# Reading a minibinder interface on phage P2 gpV

A lone lysine supplies the only positively charged side chain in this site on gpV, a phage P2 baseplate assembly protein. Around it lie strands and loops rich in small polar and hydrophobic residues.

Target sequence: MIDKGMVSTISADGKTATVVPAFDGSSVTFPLVVPFFLAGSLTVKMPVVYATFPDNTGVILARMDGEWNRELFGDLTIKGTATVGDIKTGSVQSYNTHTHSGVQSGESSTGTPE

Starting 94-residue minibinder: SNYRNYSDEEAEAIVREFGQQAIEQAVADAEENPDEGSPEILLDIRMLASQAAALLKRYGPKVADKYIKYVKRQFKKFPKLFERFLKLLERRLQ

Predicted complex (target, then binder):
């Protein structure tokens, strides 16, 4: 069975989610597998396509809405080079305007050390 | 049908596991824009009504009642949204 619905809950580890079926707004599915390519991309109310099987297992196949969040869930390793317009991090506001790391708050050339 | 006698603690745990994410999202959306006619708010209310109806079917009236009371507490600042939730839930149970 393949059908549409909205995400109802997401497990704490993000590996399963439940869905309110579009055909029955008075029920919620058993936990469905969140495949690796949807990890971190589901939110409550997200419209999805899902599949269920006779053995009472199921999987979310796709999101039907929302922007592609383009967030990497976990670490990124790039073996080659990357070409980017700019990089922003929690400790660097914009890489394009950043002079050097580690002196943002502390050195005489950019400010006082903490 | 055949349901277990849930303790208050068990019922509250079921309600939080089932509804906490959606209820927190609905409150956050209402705090940002409490407009009852907003599509985002209407979708939140439909989700909560669906969850309440599903809890009633799966776990019985004690658990469903605790879910409704939890929604009421969380929507204390938005009594009109809580009333919209009750109205939609009533329609789903008919």
């Amino acid at each position: 069975m393949i059908d549409k619905g909205m995400v109802s809950t997401i497990s704490a580890d993000g590996k399963t989610a439940t869905v309110v079926p579009a055909f029955d707004g008075s029920s919620v599915t058993f936990p469905l597998v969140v495949p690796f390519f949807l990890a971190g991309s589901l939110t409550v109310k997200m419209p999805v396509v899902y599949a269920t099987f006779p053995d009472n297992t199921g999987v979310i196949l796709a999101r039907m809405d929302g922007e592609w969040n383009r967030e990497l869930f976990g670490d990124l390793t790039i073996k080659g080079t990357a070409t980017v317009g700019d990089i922003k991090t929690g400790s660097v506001q914009s890489y394009n305007t950043h002079t050097h790391s580690g002196v943002q708050s502390g050195e005489s050339s950019t400010g006082t050390p903490e | 049908s055949n349901y277990r006698n849930y303790s208050d603690e068990e019922a509250e745990a079921i309600v939080r596991e089932f509804g906490q994410q959606a209820i927190e999202q609905a409150v956050a959306d209402a705090e940002e824009n409490p407009d009852e006619g907003s599509p985002e708010i209407l979708l939140d209310i439909r989700m909560l009504a669906s969850q309440a109806a599903a809890l009633l079917k799966r776990y019985g009236p004690k658990v469903a009642d605790k879910y409704i009371k939890y929604v009421k507490r969380q929507f204390k600042k938005f009594p009109k949204l809580f009333e919209r939730f009750l109205k939609l839930l009533e329609r789903r149970l008919q």

Every structure and effect described here is a computational prediction, judged at the interface rather than measured.

Binder D29, E40 and D44 initially form salt bridges with that lysine, the target's K45. The binder's helix 2 supplies most contacts, helped by helices 1 and 4. Each variant is built on and compared with the current lead, at first the starting design.

## F18K + S50W

F18K + S50W is predicted to be strongly deleterious, with no reliable placement of the binder. Binder F18 lay against target V28, while S50 touched target V20 and hydrogen-bonded to the G25 backbone. Lost hydrophobic contact or crowding by tryptophan could be responsible.

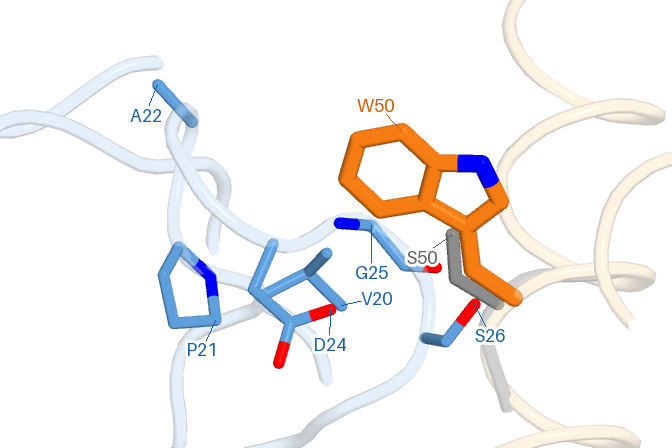
S50W overlaid on the earlier pose near target V20 and G25, with the old side chain gray, the new one orange and target residues blue. Only one of the repeated predictions is pictured each time, with dashes for its possible hydrogen bonds; the description keeps to bonds found in a majority of the models.

## Q21F + Q51R

Computed binding falls sharply with Q21F + Q51R, and the pose becomes uncertain. The binder's glutamines hydrogen-bonded to the target strand, Q21 at I10 and Q51 at S8. Phenylalanine cannot replace such a bond, and arginine may be too long.

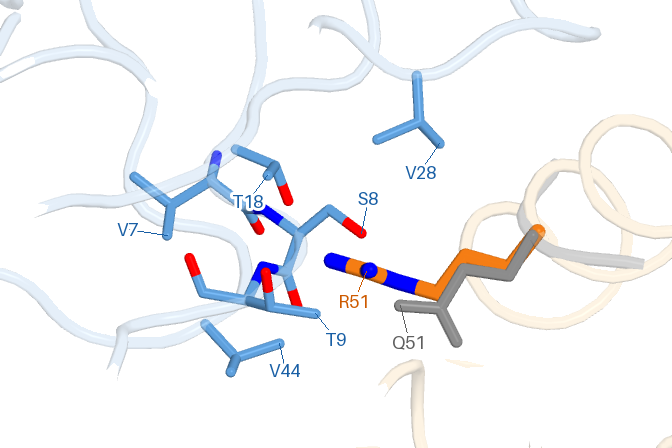
Q51R overlaid on the earlier pose near target S8 and T9.

## S50A

S50A is heavily disfavored by the calculation and yields no dependable complex. Alanine removes only the hydroxyl, suggesting that the serine's bond to the target's G25 backbone helps anchor helix 2.

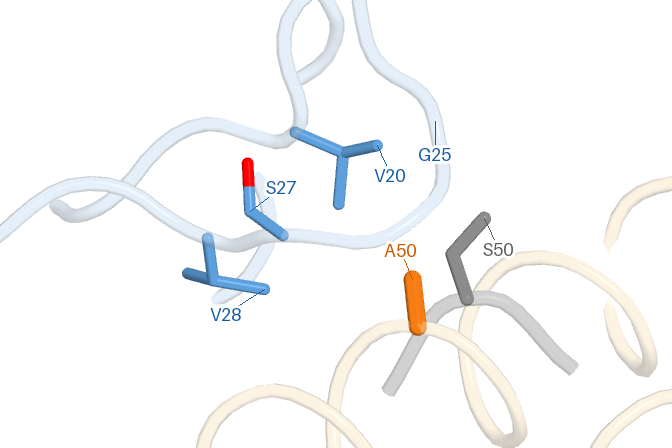
S50A beside target V20 and G25.

## A49T + F75K

A49T + F75K outperforms in silico and becomes the current lead. Neither position had steady target contact, and binder T49 now only grazes target G25. Elsewhere, binder Q25 gains contact with target V44, R46 with target M6, and the E40 backbone with target K45, while Q51 loses its bond to the target's S8 backbone. The benefit may be indirect and cannot be assigned to either mutation.

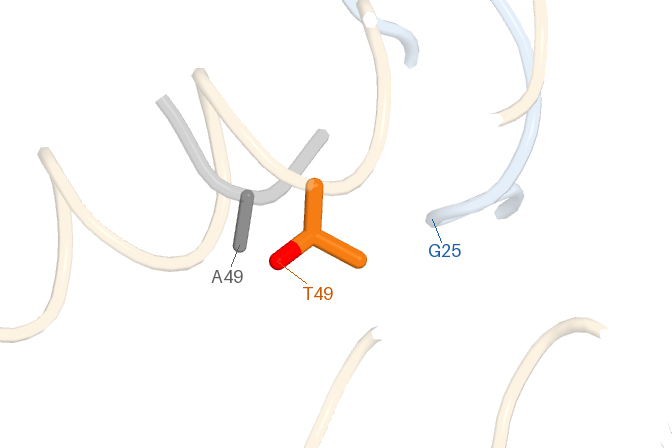
A49T beside target G25.

## M47S + S50E + A53S

M47S + S50E + A53S is predicted to destabilize the complex severely, leaving its geometry unresolved. Binder M47 spanned target M6, S8, V20 and K45, a reach serine lacks. Glutamate replaces the compact S50, and A53's contact with target S26 may also suffer.

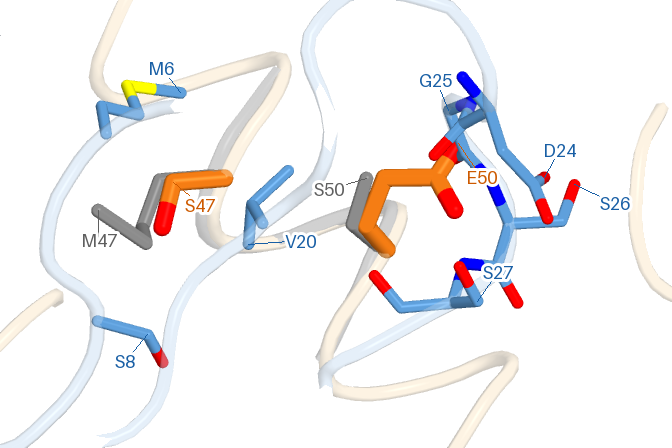
S50E and M47S overlaid on the earlier pose near target M6, V20 and G25.

## A22G + M47L

Computed binding goes down with A22G + M47L. Of methionine's partners, binder L47 retains only target M6, perhaps because branched leucine reaches less far. Binder position 22 had little contact to lose, though glycine can loosen a helix.

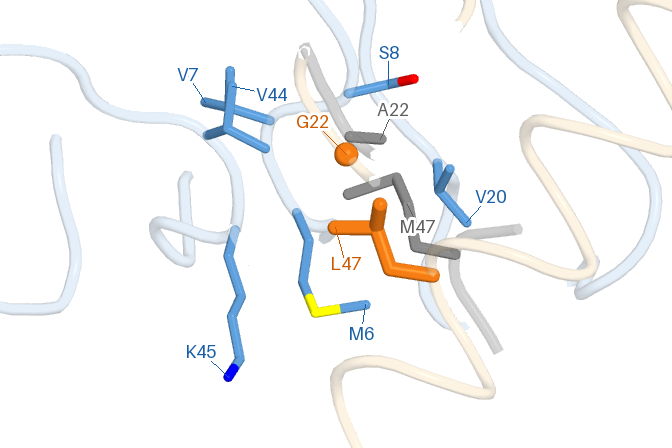
M47L and A22G near target M6, V20 and V44.

## R58T

R58T is predicted to be deleterious. Binder R58 hydrogen-bonded to the target's V28 backbone, which the shorter threonine apparently cannot reach. Binder R46 also loses its contacts with target P21 and A22, suggesting that the effect spreads.

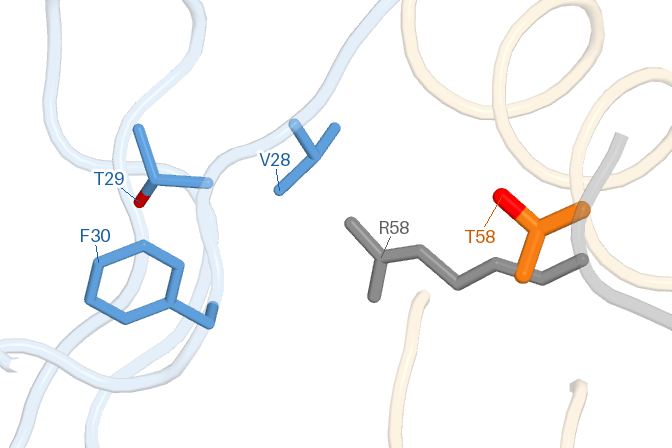
R58T near target V28, T29 and F30.

## A54L

A54L underperforms badly in silico, with no trustworthy docking. The binder's alanine nestled against target S27 and V28, where leucine probably has too little room.

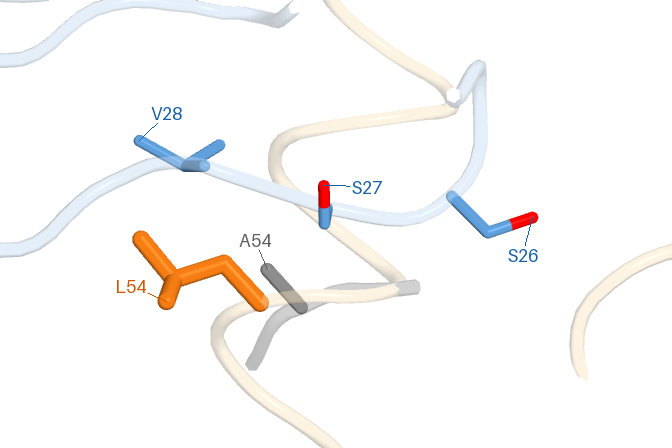
A54L overlaid on the earlier pose near target S27 and V28.

## A22Q + R58Q

The calculation strongly disfavors A22Q + R58Q. Binder Q22 gains a hydrogen bond to target S8, but Q58 loses the bond to target V28, and binder F18 and R46 shed contacts. As with threonine, shortening position 58 plausibly contributes.

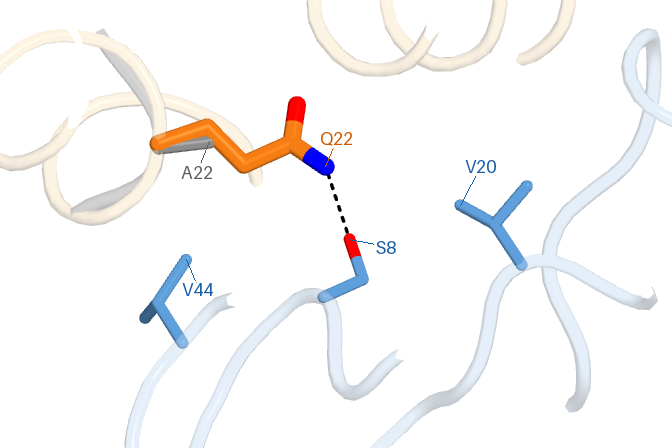
A22Q near target S8, V20 and V44.

## Q51L + K57R + R92W

Q51L + K57R + R92W sends computed binding far down, and no convincing pose emerges. Leucine cannot keep binder Q51's hydrogen bond to target S8, and tryptophan alters R92's contact with target G25. Binder K57 had no steady contact in the current lead, but the effects cannot be separated.

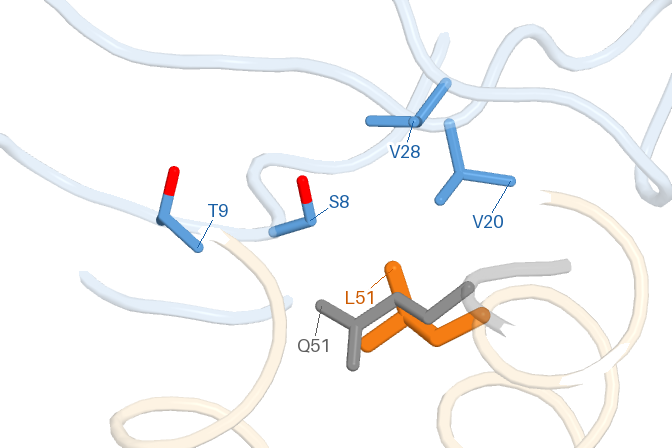
Q51L near target S8 and V28.

## F18R

F18R is predicted to be highly deleterious, leaving the binder's position uncertain. A charged side chain replaces the ring beside target V28. Together with the earlier lysine variant, this suggests a preference for hydrophobic contact here.

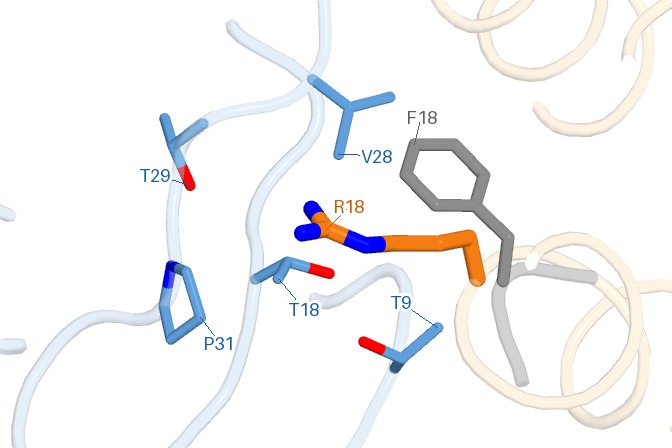
F18R near target T18 and V28.

## A22P + E31L + A54S

A22P + E31L + A54S is predicted to stabilize the complex, and all three mutations carry forward. Binder P22 brushes target S8, T9 and V44, while position 31 remains without steady contact. Binder S54, still small, keeps contact with target V28 but not S27. Meanwhile, binder F18 shifts from target V28 to T18, and Q51 settles against target V28. This repacking may explain the gain, though no mutation is isolated.

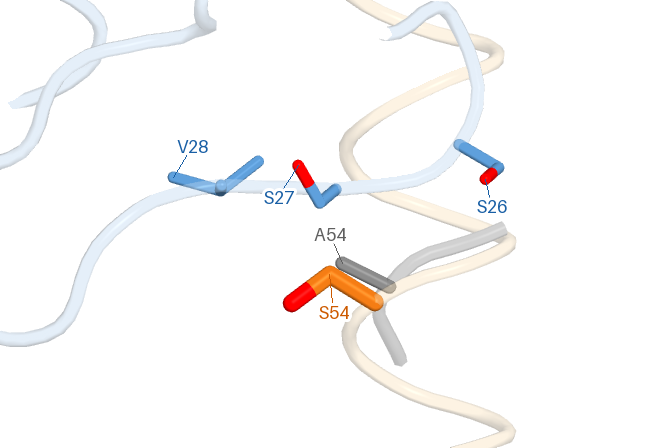
A54S beside target S27 and V28.

## D44Q + A53K

Computed binding drops steeply with D44Q + A53K. Neutral glutamine forfeits binder D44's salt bridge to target K45, and binder Q25 and E40 lose contacts with that lysine too. Binder K53 trades contact with target S26 for a bond to the G25 backbone, which apparently cannot compensate.

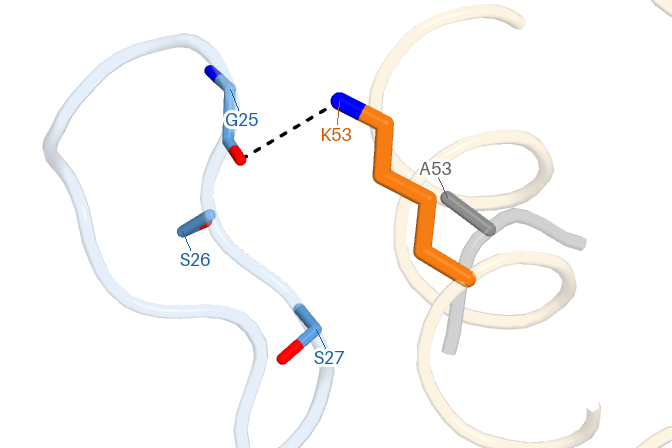
A53K beside target G25 and S26.

## Q21W + R46E

Q21W + R46E is strongly disfavored by the calculation, which finds no reliable arrangement. Binder Q21 fitted against target T9 and V44 while bonding to the I10 backbone. Binder R46 bonded to the backbone of target P21, A22 and D24. Tryptophan may crowd the strand, and glutamate cannot donate hydrogen bonds to the loop's carbonyls.

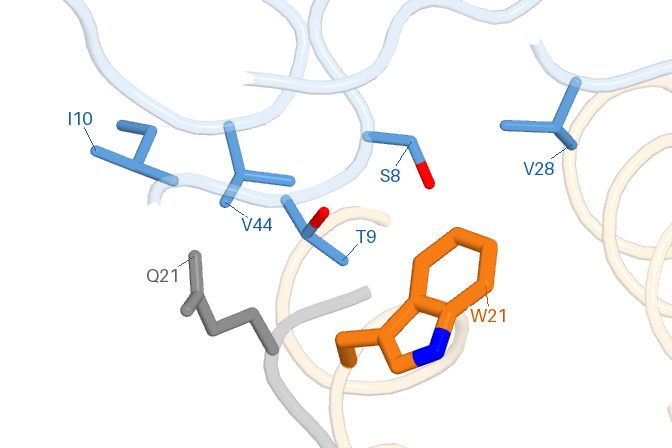
Q21W overlaid on the earlier pose near target T9, I10 and V44.

## A53V

A53V is predicted to be beneficial and joins the current lead. Like alanine, the binder's valine rests against target S26. Its extra methyl groups may fill the space better, although the unchanged contacts do not establish why.

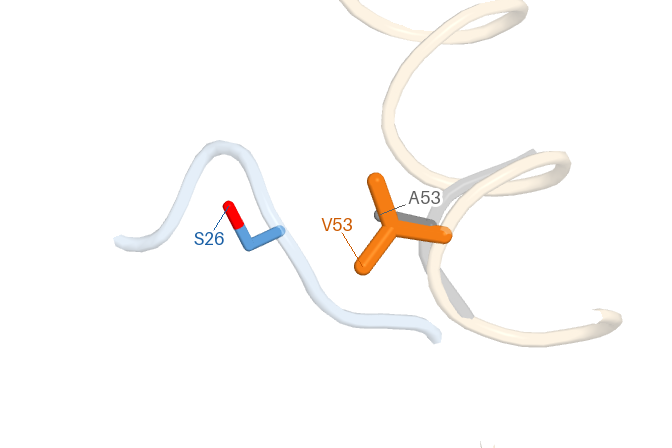
A53V beside target S26.

## Q21V + P22Y + S50Y

Q21V + P22Y + S50Y underperforms by a wide margin in silico, without a credible pose. Valine cannot make Q21's bond to target I10, and bulky tyrosines replace compact residues facing target T9 and V20. Tyrosine's hydroxyl probably sits too far out to mimic binder S50.

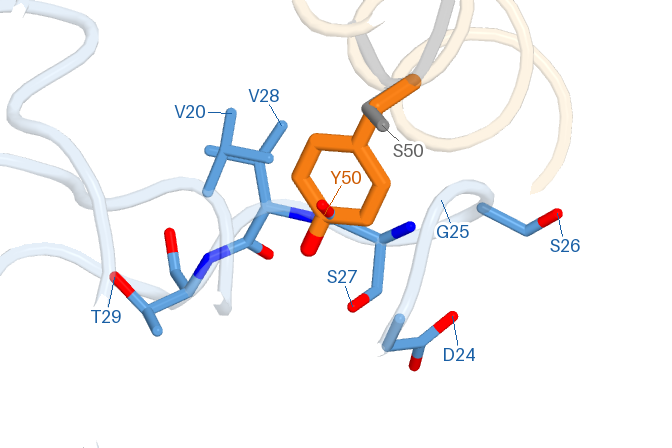
S50Y overlaid on the earlier pose near target V20 and G25.

## E17I + L43M + R92K

E17I + L43M + R92K is predicted to destabilize the complex greatly. Binder position 17 still skims target T9, and M43 preserves leucine's contacts with target M6 and K45. The clearest loss is binder R92's bond to the target's G25 backbone, making the lysine a plausible cause.

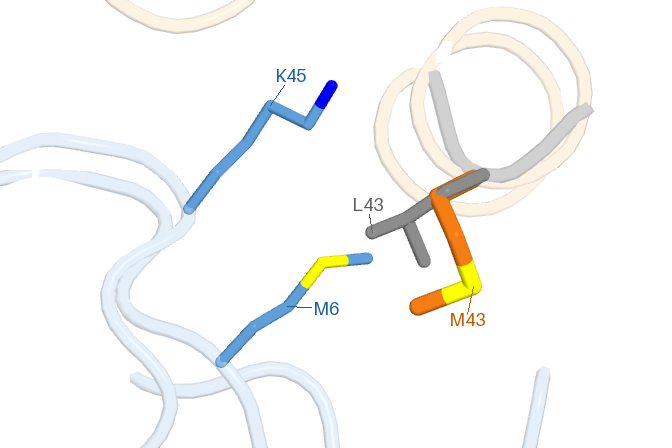
L43M beside target M6 and K45.

## Q21E + E40D + R92K

Computed binding goes down markedly with Q21E + E40D + R92K. Binder E21 keeps glutamine's contacts, D40 adds a salt bridge to target K45, and K92 pairs with target D24. Yet the bond to target G25 disappears again, hinting that it matters more than added charge pairs.

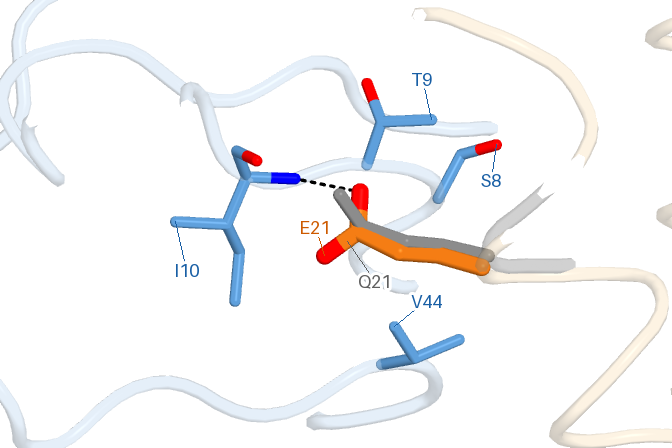
Q21E near target T9, I10 and V44.

## What this target wants

The best design combines A22P + E31L + A49T + A53V + A54S + F75K. It far outperforms the start in silico, with a confidently predicted interface.

Final sequence: SNYRNYSDEEAEAIVREFGQQPIEQAVADALENPDEGSPEILLDIRMLTSQAVSLLKRYGPKVADKYIKYVKRQKKKFPKLFERFLKLLERRLQ

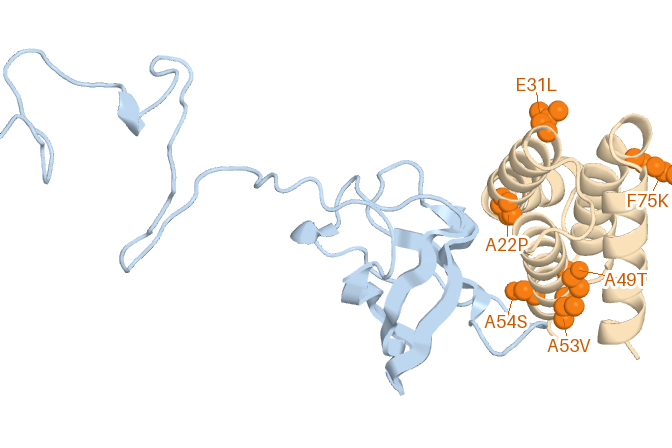
The final complex, with the target pale blue, the binder pale orange and side chains that differ from the start shown as orange spheres.

The predictions favor surrounding target K45 with acidic binder residues, D29 and D44, and the hydrophobic L43 and M47, which also cover target M6. They favor hydrophobic F18 near target T18, with glutamines at binder positions 21 and 51 bonding to target I10 and S8.

Along the target's loop, the preferred binder has serine at 50, compact valine at 53 and a small residue at 54. Binder R46, R58 and R92 supply long hydrogen-bond donors that reach the target's backbone. Support is most direct at binder positions 18, 50, 53, 54 and 58, where mutations were tested alone.

The calculations argue against bulk at 50 or 54, positive charge at 18, shortening the arginines, and trading backbone hydrogen bonds for extra salt bridges.